A binder for this site on a glycoside hydrolase family 95-like protein from Paenibacillus chitinolyticus has to cover greasy and aromatic side chains while satisfying the polar backbone that runs between them. The binder here is a nanobody (VHH) of 123 residues. Every structure below is a prediction, and all statements about binding derive from those predictions, with nothing measured.

Target sequence: MLLQSQEGMLDLLPALPSAWPSGRVKGLRARGGYEADLEWERGLLTAGRVAASAAGTLRIGYKLPFTACLDGKKAAGKSGFSEPCGLYVTDIEHEAHAVVEIRL

Starting nanobody: QVQLVESGGGLVQAGGSLRLSCTASGRTDNNFILAWFRQAPGKERDRVSAIFLAGGLTWYHDSVKGRFTISRDNAKNTVYLQMNSLKPEDTAVYYCAAIKIDLWAGAENKVYWGQGTQVTVSS

Structure prediction before any mutation:
């Protein structure tokens, strides 16, 4: 696995579940002007929302298949498994102030 | 860098109360979880309570639910643990921790620890 290939991907549920297996957060910030709201139960994501302040391409990864919906539209698509990352991944091109919702 | 200073520990009789404080210095933002852990003699350090700065969600270990309350004062960069109805089994060194969440793949959460404060509950 290349470290460079991992730096531009938002991981929807990092190692937090081992410590806190259920919870929710709002307003987690990530580099690039992103802000995430996440809910999880028993170590599994149940809802996700990512807001973007600037235009760009956001790569999203998760350990299970998911669908990303851009600004309420079903145009973002389904995730696909990435062997180098070991995660299901999708790339979302978006404008400033876009909202991406994660469906599982 | 984040530095944590705990205070408020001491000796108290069973049924009594104590309030622990943890003051953070350095940059803290919504990507932090502020937490209390404890370690009794001969035991492993265990989770007690946490507050997620993003959204203010609180979490409690089952053994302290209903007796302990975590809260924070943003103006003072301080998190508190109000401990009521204390029992001898609550005797431990209590540690404050700040956990920096990083959502980008390959990053590890950074954990900062305080020095610990002793709580002793006499029977």

Numbering is sequential along each chain and follows no antibody scheme. Swaps are always in the binder, and each trial is built on and compared with the running best, initially the starting design.

## Trial 1: position 104

The swap is W to D at position 104, in CDR3, where the tryptophan contacts target G8, M9, L10, A30, R31, Y34 and L58. Predicted binding is about the same, and the starting design stays. The aspartate touches only target R31, forming a salt bridge that may offset the lost nonpolar contact in this design.

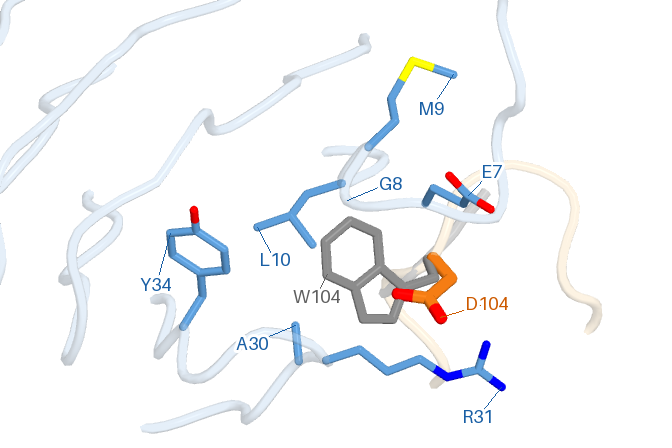
W to D at position 104 near target M9, R31 and Y34, with the old side chain gray, the new one orange and target residues blue. Dashes in these pictures mark polar contacts in a single prediction; the text counts only contacts that most of the models share.

## Trial 2: position 31

N to L at position 31 replaces a CDR1 asparagine that lies against target L28 and R29 and hydrogen-bonds to the R29 backbone. The swap is predicted to impair binding greatly and is dropped. The model cannot place the variant reliably, plausibly because leucine, though similar in size, has no polar group to offer that backbone.

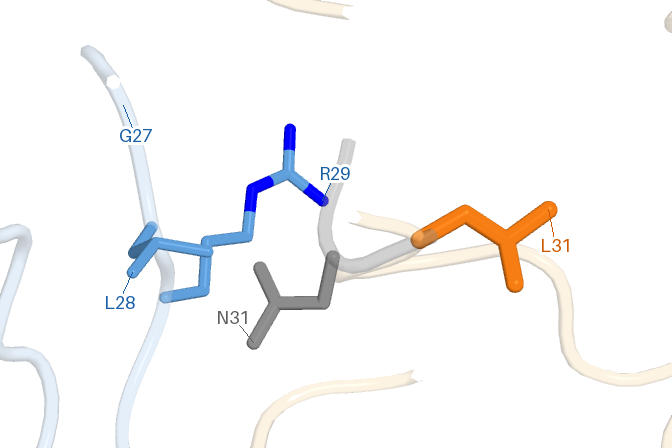
N to L at position 31, beside target G27, L28 and R29.

## Trial 3: position 109

N to F at position 109 changes a CDR3 residue that only grazes target L16. The predicted effect is positive, and this design becomes the running best. The ring rests on target P14, A15 and L16, a nonpolar stretch that probably suits it better than an amide, although binder W104 loses touch with target L58.

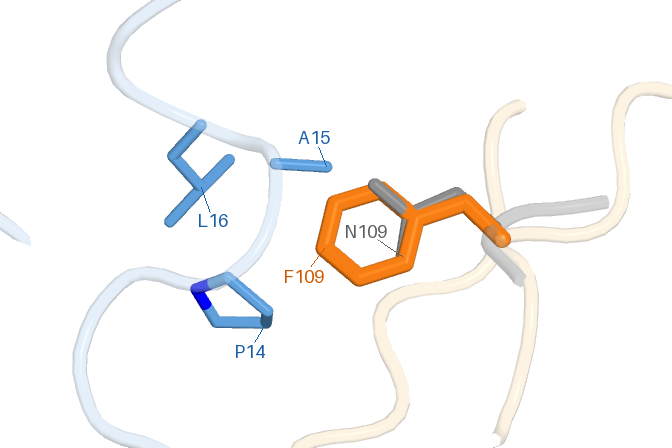
N to F at position 109, beside target P14, A15 and L16.

## Trial 4: position 103

The swap is L to T at position 103. This CDR3 leucine touches target L28, and its backbone hydrogen-bonds with that of target D11. By the model, the variant is far less likely to bind, so leucine stays. No dependable pose emerges; a short, partly polar side chain may fill this greasy spot poorly.

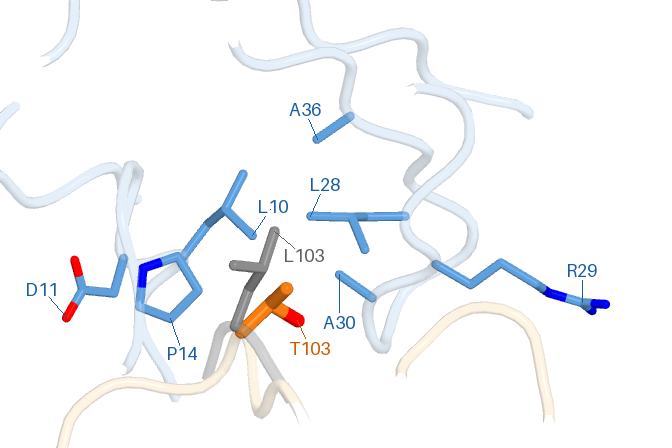
L to T at position 103, among target L10, D11, P14 and L28.

## Trial 5: positions 103 and 105

L to V at position 103 comes with A to L at position 105. The leucine contacts target D11 and L28, while the alanine touches target M9 and pairs with its backbone. The predicted effect is strongly negative, and neither is kept. The complex is too uncertain to interpret. Valine shares threonine's short, branched shape, but the swap at 105 could also be responsible.

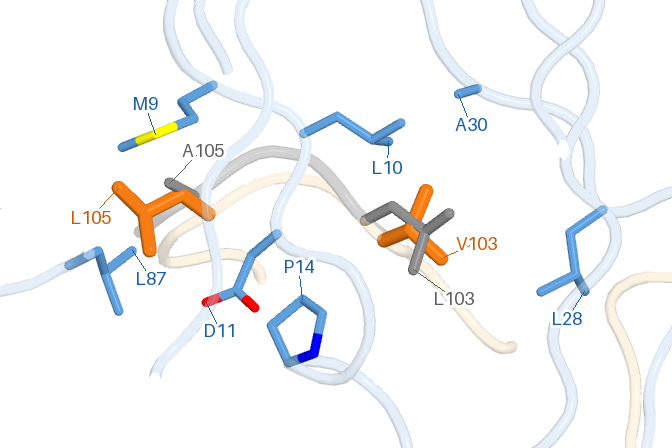
L to V at position 103 and A to L at position 105, near target M9, D11, L28 and L87.

## Trial 6: positions 54 and 55

A to G at position 54 and G to R at position 55 alter CDR2. The alanine touches target V25 and L28 and bonds backbone to backbone with target K26, which the glycine brushes. The pair is predicted to impair binding severely and is discarded. No trustworthy pose results. Moving the glycine could reshape the loop, and arginine brings positive charge near target R24 and K26, but the causes cannot be separated.

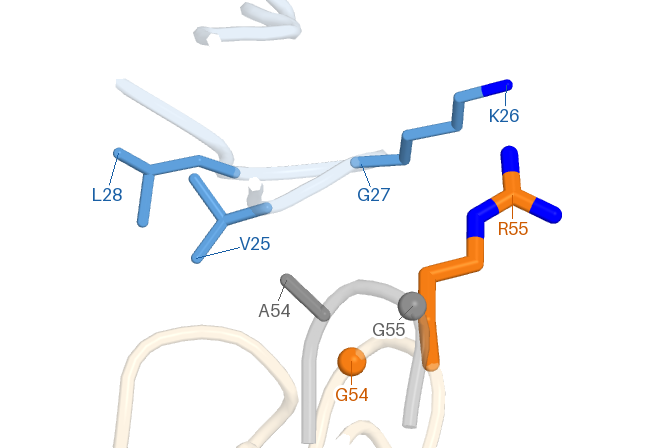
A to G at position 54 and G to R at position 55, along target V25 to L28.

## Trial 7: position 50

A to V at position 50 enlarges a CDR2 residue that sits against target W20. Binding becomes much less likely, by the model, and alanine is retained. The variant finds no convincing placement, which suggests little spare room beside the target's indole ring.

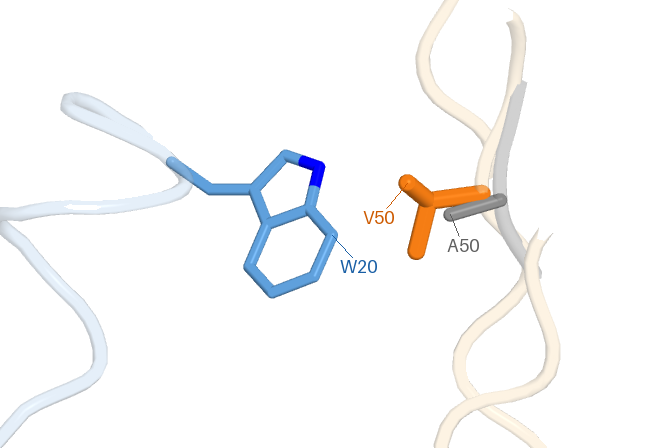
A to V at position 50 beside target W20, with the variant laid onto the earlier design's pose.

## Trial 8: position 101

The swap is I to W at position 101, a CDR3 residue touching target L16 and L28. The predicted effect is negative, and the running best stands. Tryptophan keeps those neighbours and also reaches target V25 and W40. The wider contact does not explain the loss, though the bulky ring may fit awkwardly.

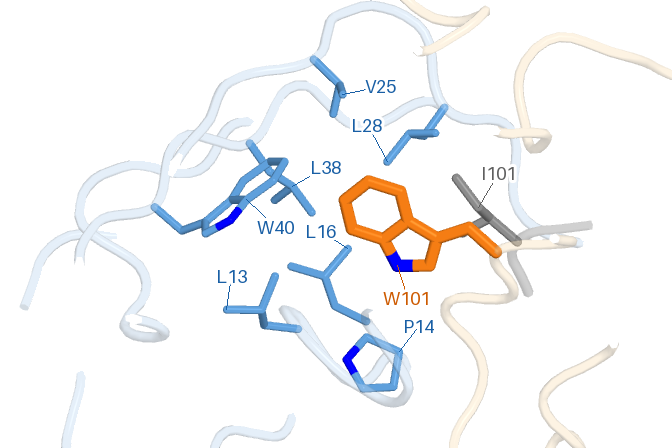
I to W at position 101, among target L16, V25, L28 and W40.

## Trial 9: positions 52 and 57

F to R at position 52 is combined with L to V at position 57, both in CDR2. The phenylalanine meets target W20, V25 and W40, and the leucine meets target G23 and R24. The variant is far less likely to bind, by the model, and is set aside. Its pose is unresolved. Burying a charge in a hydrophobic patch is a likely cost, although the shorter valine may contribute.

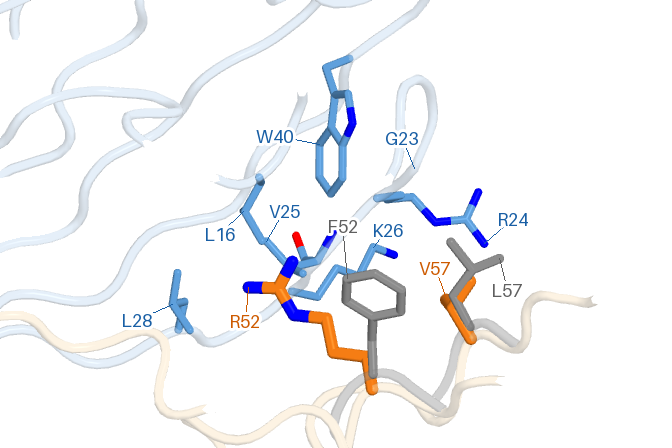
F to R at position 52 and L to V at position 57 near target R24, V25 and W40, with the variant laid onto the earlier pose.

## Trial 10: positions 52 and 105

F to L at position 52 accompanies A to R at position 105. The phenylalanine contacts target W20, V25 and W40; the alanine touches target M9 and pairs with its backbone. Together they are predicted to improve binding, and both enter the running best.

Binder L52 keeps target W20 and V25. Binder R105 preserves the M9 contacts, extends to target L87 and hydrogen-bonds to the target C85 backbone. Binder L57 shifts from target G23 onto W20 and W40, the backbone of binder T58 bonds to target W20, and framework R47 lets go of target A19. Either a resettled CDR2 or arginine's reach could account for the gain.

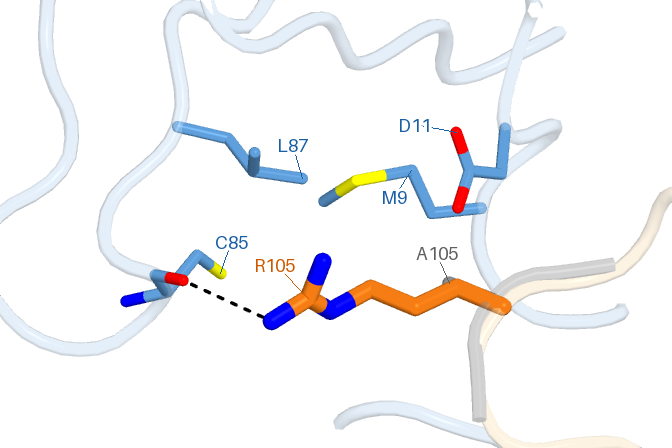
A to R at position 105, near target M9, D11, C85 and L87.

## Trial 11: position 111

V to T at position 111 changes a CDR3 residue with no consistent target contact. The design is more likely to bind, by the model, and becomes the running best. Threonine makes no steady contact either, but binder N30 gains a hydrogen bond to the target K26 backbone. The effect seems indirect, and its mechanism is unclear.

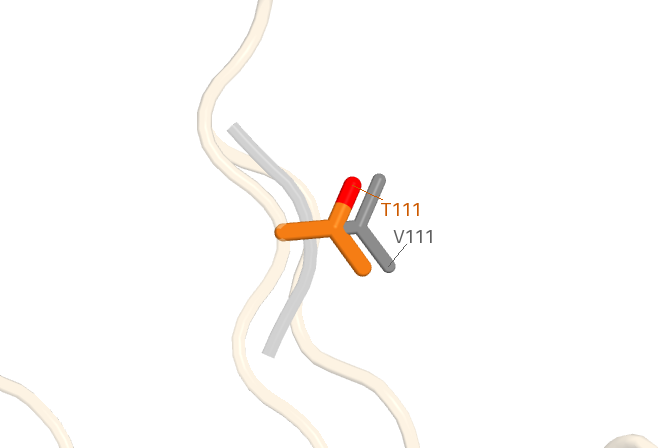
V to T at position 111, with no target residue close enough to draw.

## Trial 12: positions 54 and 55

The swaps are A to Y at position 54 and G to L at position 55. The alanine touches target V25 and L28 and pairs with the K26 backbone; the glycine skims target R24 and V25. The predicted effect is strongly negative, so both are rejected. The model settles on no clear complex. As in trial 6, either swap may disturb the loop shape needed for backbone pairing.

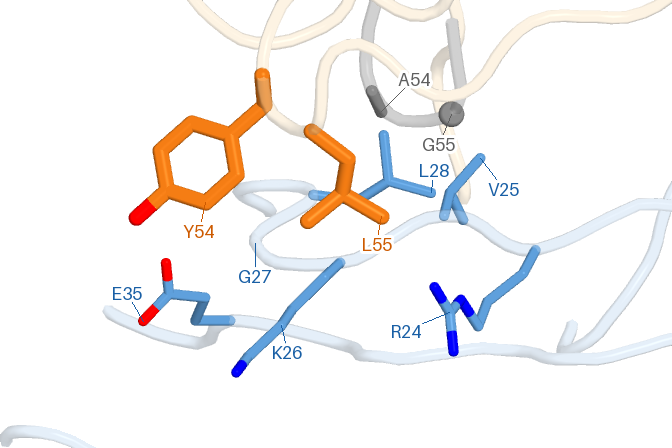
A to Y at position 54 and G to L at position 55, along target R24 to L28.

## Trial 13: position 103

L to F at position 103 replaces a leucine that now contacts target L10, P14, L28 and A30 and pairs with the D11 backbone. This is predicted to impair binding and is not adopted. The ring trades target L10 for L38, while neighbouring binder W104 loses target M9, A30 and a hydrogen bond to the R31 backbone. With threonine also disfavored, the pocket appears best matched to leucine's size and shape.

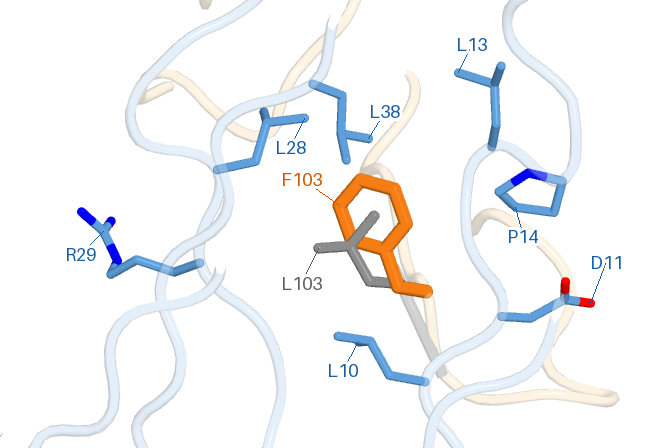
L to F at position 103, among target L10, P14, L28 and L38.

## Trial 14: positions 55 and 105

G to T at position 55 is paired with R to K at position 105. The glycine lightly touches target R24 and V25, and the arginine lies along target M9 and L87. Binding is much less likely, by the model, and neither swap is kept. No reliable pose is found. Every variant lacking binder G55 has fared poorly, but each carries another swap, so lysine cannot be cleared.

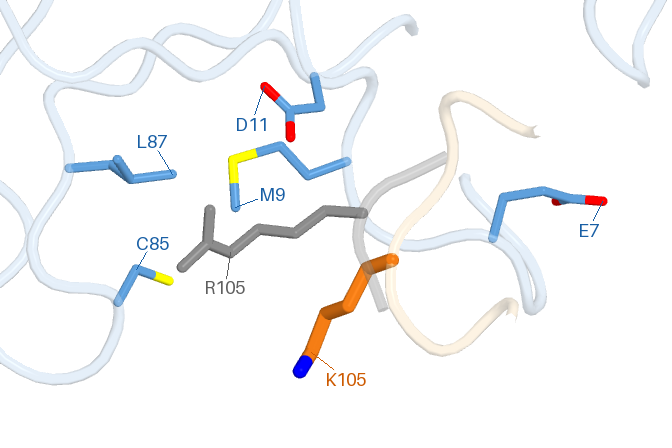
R to K at position 105 near target M9, C85 and L87, with the variant laid onto the earlier pose.

## Trial 15: position 30

N to G at position 30 removes the CDR1 amide that hydrogen-bonds to the target K26 backbone. The predicted effect is large and negative, and asparagine stays. Glycine makes no lasting contact, and binder A54 also loses its backbone bond with target K26, suggesting that these bonds support each other.

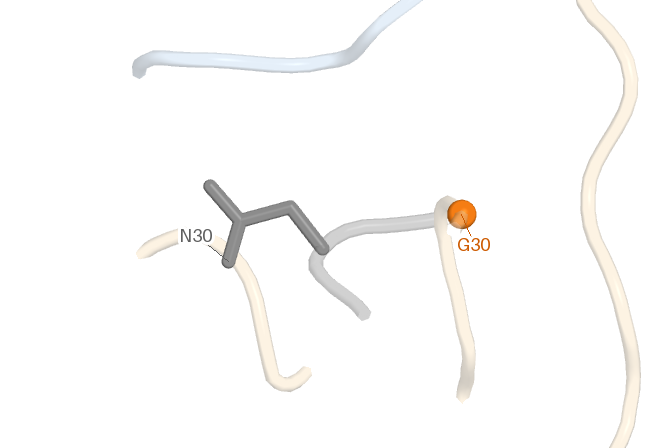
N to G at position 30, with the old binder laid onto the new pose and no target residue close enough to draw.

## Trial 16: position 104

W to D at position 104 is now made in the current running best, where tryptophan has its original contacts plus a hydrogen bond to the target R31 backbone. The swap is predicted to impair binding greatly and is dropped. As in trial 1, aspartate keeps only target R31, through a salt bridge, and binder L103 loses target L10. The same exchange costs more here, perhaps because the improved interface relies more on tryptophan.

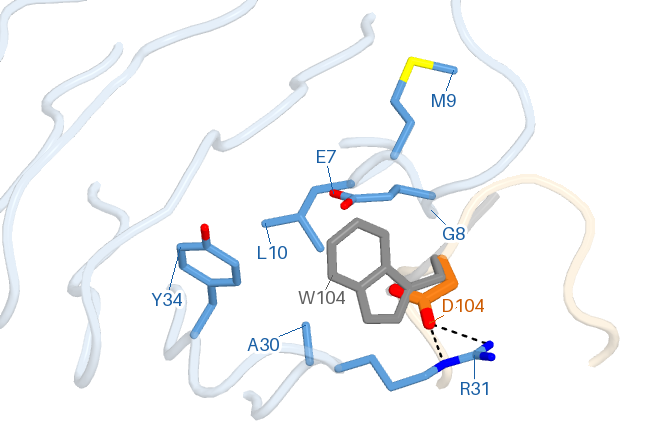
W to D at position 104, near target G8, M9, R31 and Y34.

## Trial 17: position 104

W to L at position 104 replaces the same indole, which spans target G8 to L10, A30, R31, Y34 and L58. The variant is less likely to bind, by the model, so tryptophan remains. Leucine reaches only target G8 and R31, and binder L103 again loses target L10. The penalty is milder than aspartate's in this design, suggesting that a hydrophobic group helps but cannot replace the broad ring.

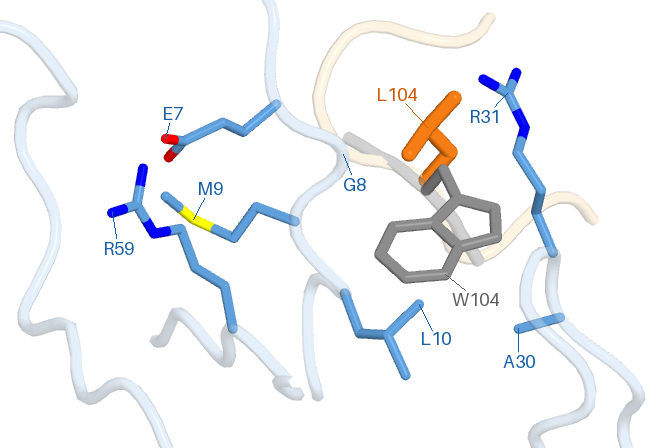
W to L at position 104, near target G8, L10, A30 and R31.

## Trial 18: position 58

T to N at position 58 changes a CDR2 residue whose backbone hydrogen-bonds to target W20. The predicted effect is strongly negative, and threonine is kept. The bond disappears, and added contacts from binder I101, R105 and F109 do not compensate. Threonine's preference for extended backbone may help hold this segment in place.

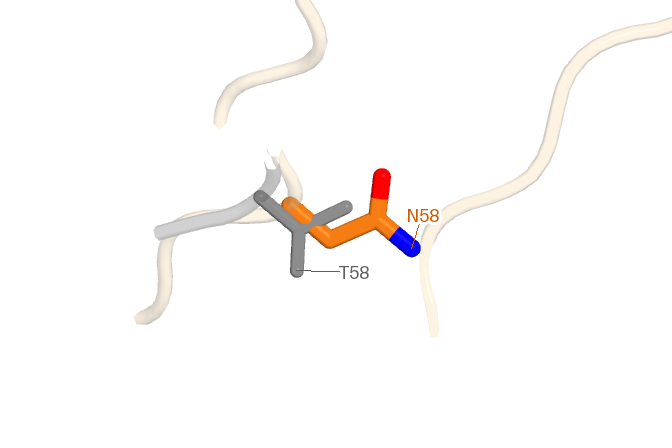
T to N at position 58, with the old binder laid onto the new pose and no target residue close enough to draw.

## Trial 19: positions 52 and 105

L to F at position 52 comes with R to I at position 105. The leucine touches target L16, W20 and V25, and the arginine touches target M9 and L87. The pair is predicted to impair binding greatly and is not carried forward. Isoleucine keeps arginine's contacts. Phenylalanine regains target W40, while binder L57 loses W20 and W40 and binder N30 loses its bond to target K26. The ring may displace L57, though neither swap is isolated.

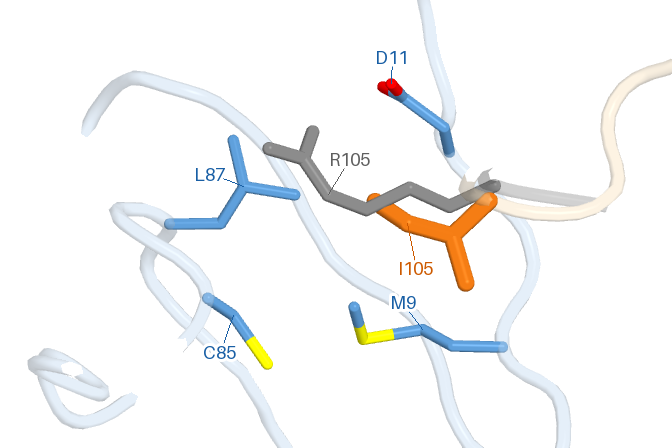
R to I at position 105, near target M9, D11, C85 and L87.

## The overall best design

The design from trial 11 is the overall best, carrying F to L at position 52, A to R at position 105, N to F at position 109 and V to T at position 111. By the model, it is far more likely to bind than the starting design, with moderate confidence in the interface.

Final nanobody: QVQLVESGGGLVQAGGSLRLSCTASGRTDNNFILAWFRQAPGKERDRVSAILLAGGLTWYHDSVKGRFTISRDNAKNTVYLQMNSLKPEDTAVYYCAAIKIDLWRGAEFKTYWGQGTQVTVSS

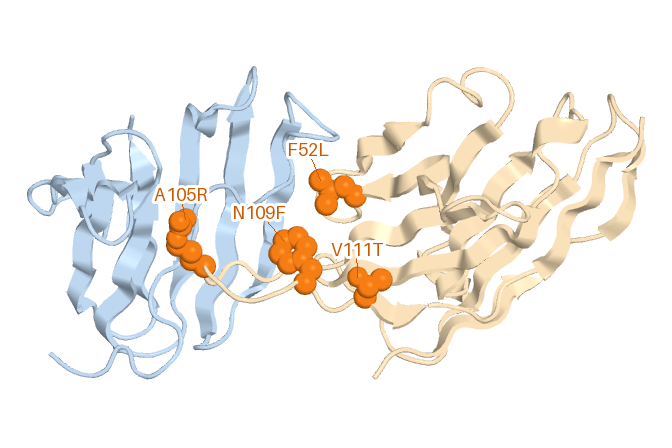
The final complex, with the target pale blue, the binder pale orange and side chains that differ from the start as orange spheres.

## What the predictions favor

The predictions favor hydrophobic side chains of well-matched size. In CDR3, L103 fills the space among target L10, P14, L28 and A30, and W104 covers the surface around target R31 and Y34. Around target W20, binder I33, L57 and W59 provide nonpolar cover alongside a small A50. Leucine at 52 and arginine at 105 are supported as a pair. Binder F109 and T111 each help, although neither makes steady contact in the final model.

Hydrogen bonds involving the backbone appear to fix the alignment. Binder N30 and N31 offer amides to target K26 and R29, while the main chain of binder A54, T58, L103 and R105 bonds to target K26, W20, D11 and M9, respectively.

The predictions argue against removing those amides, adding bulk at 50 or 101, resizing 103, and replacing W104 or T58. Less certainly, because the swaps came in pairs, they disfavor charge at 52 and changes to A54 and G55.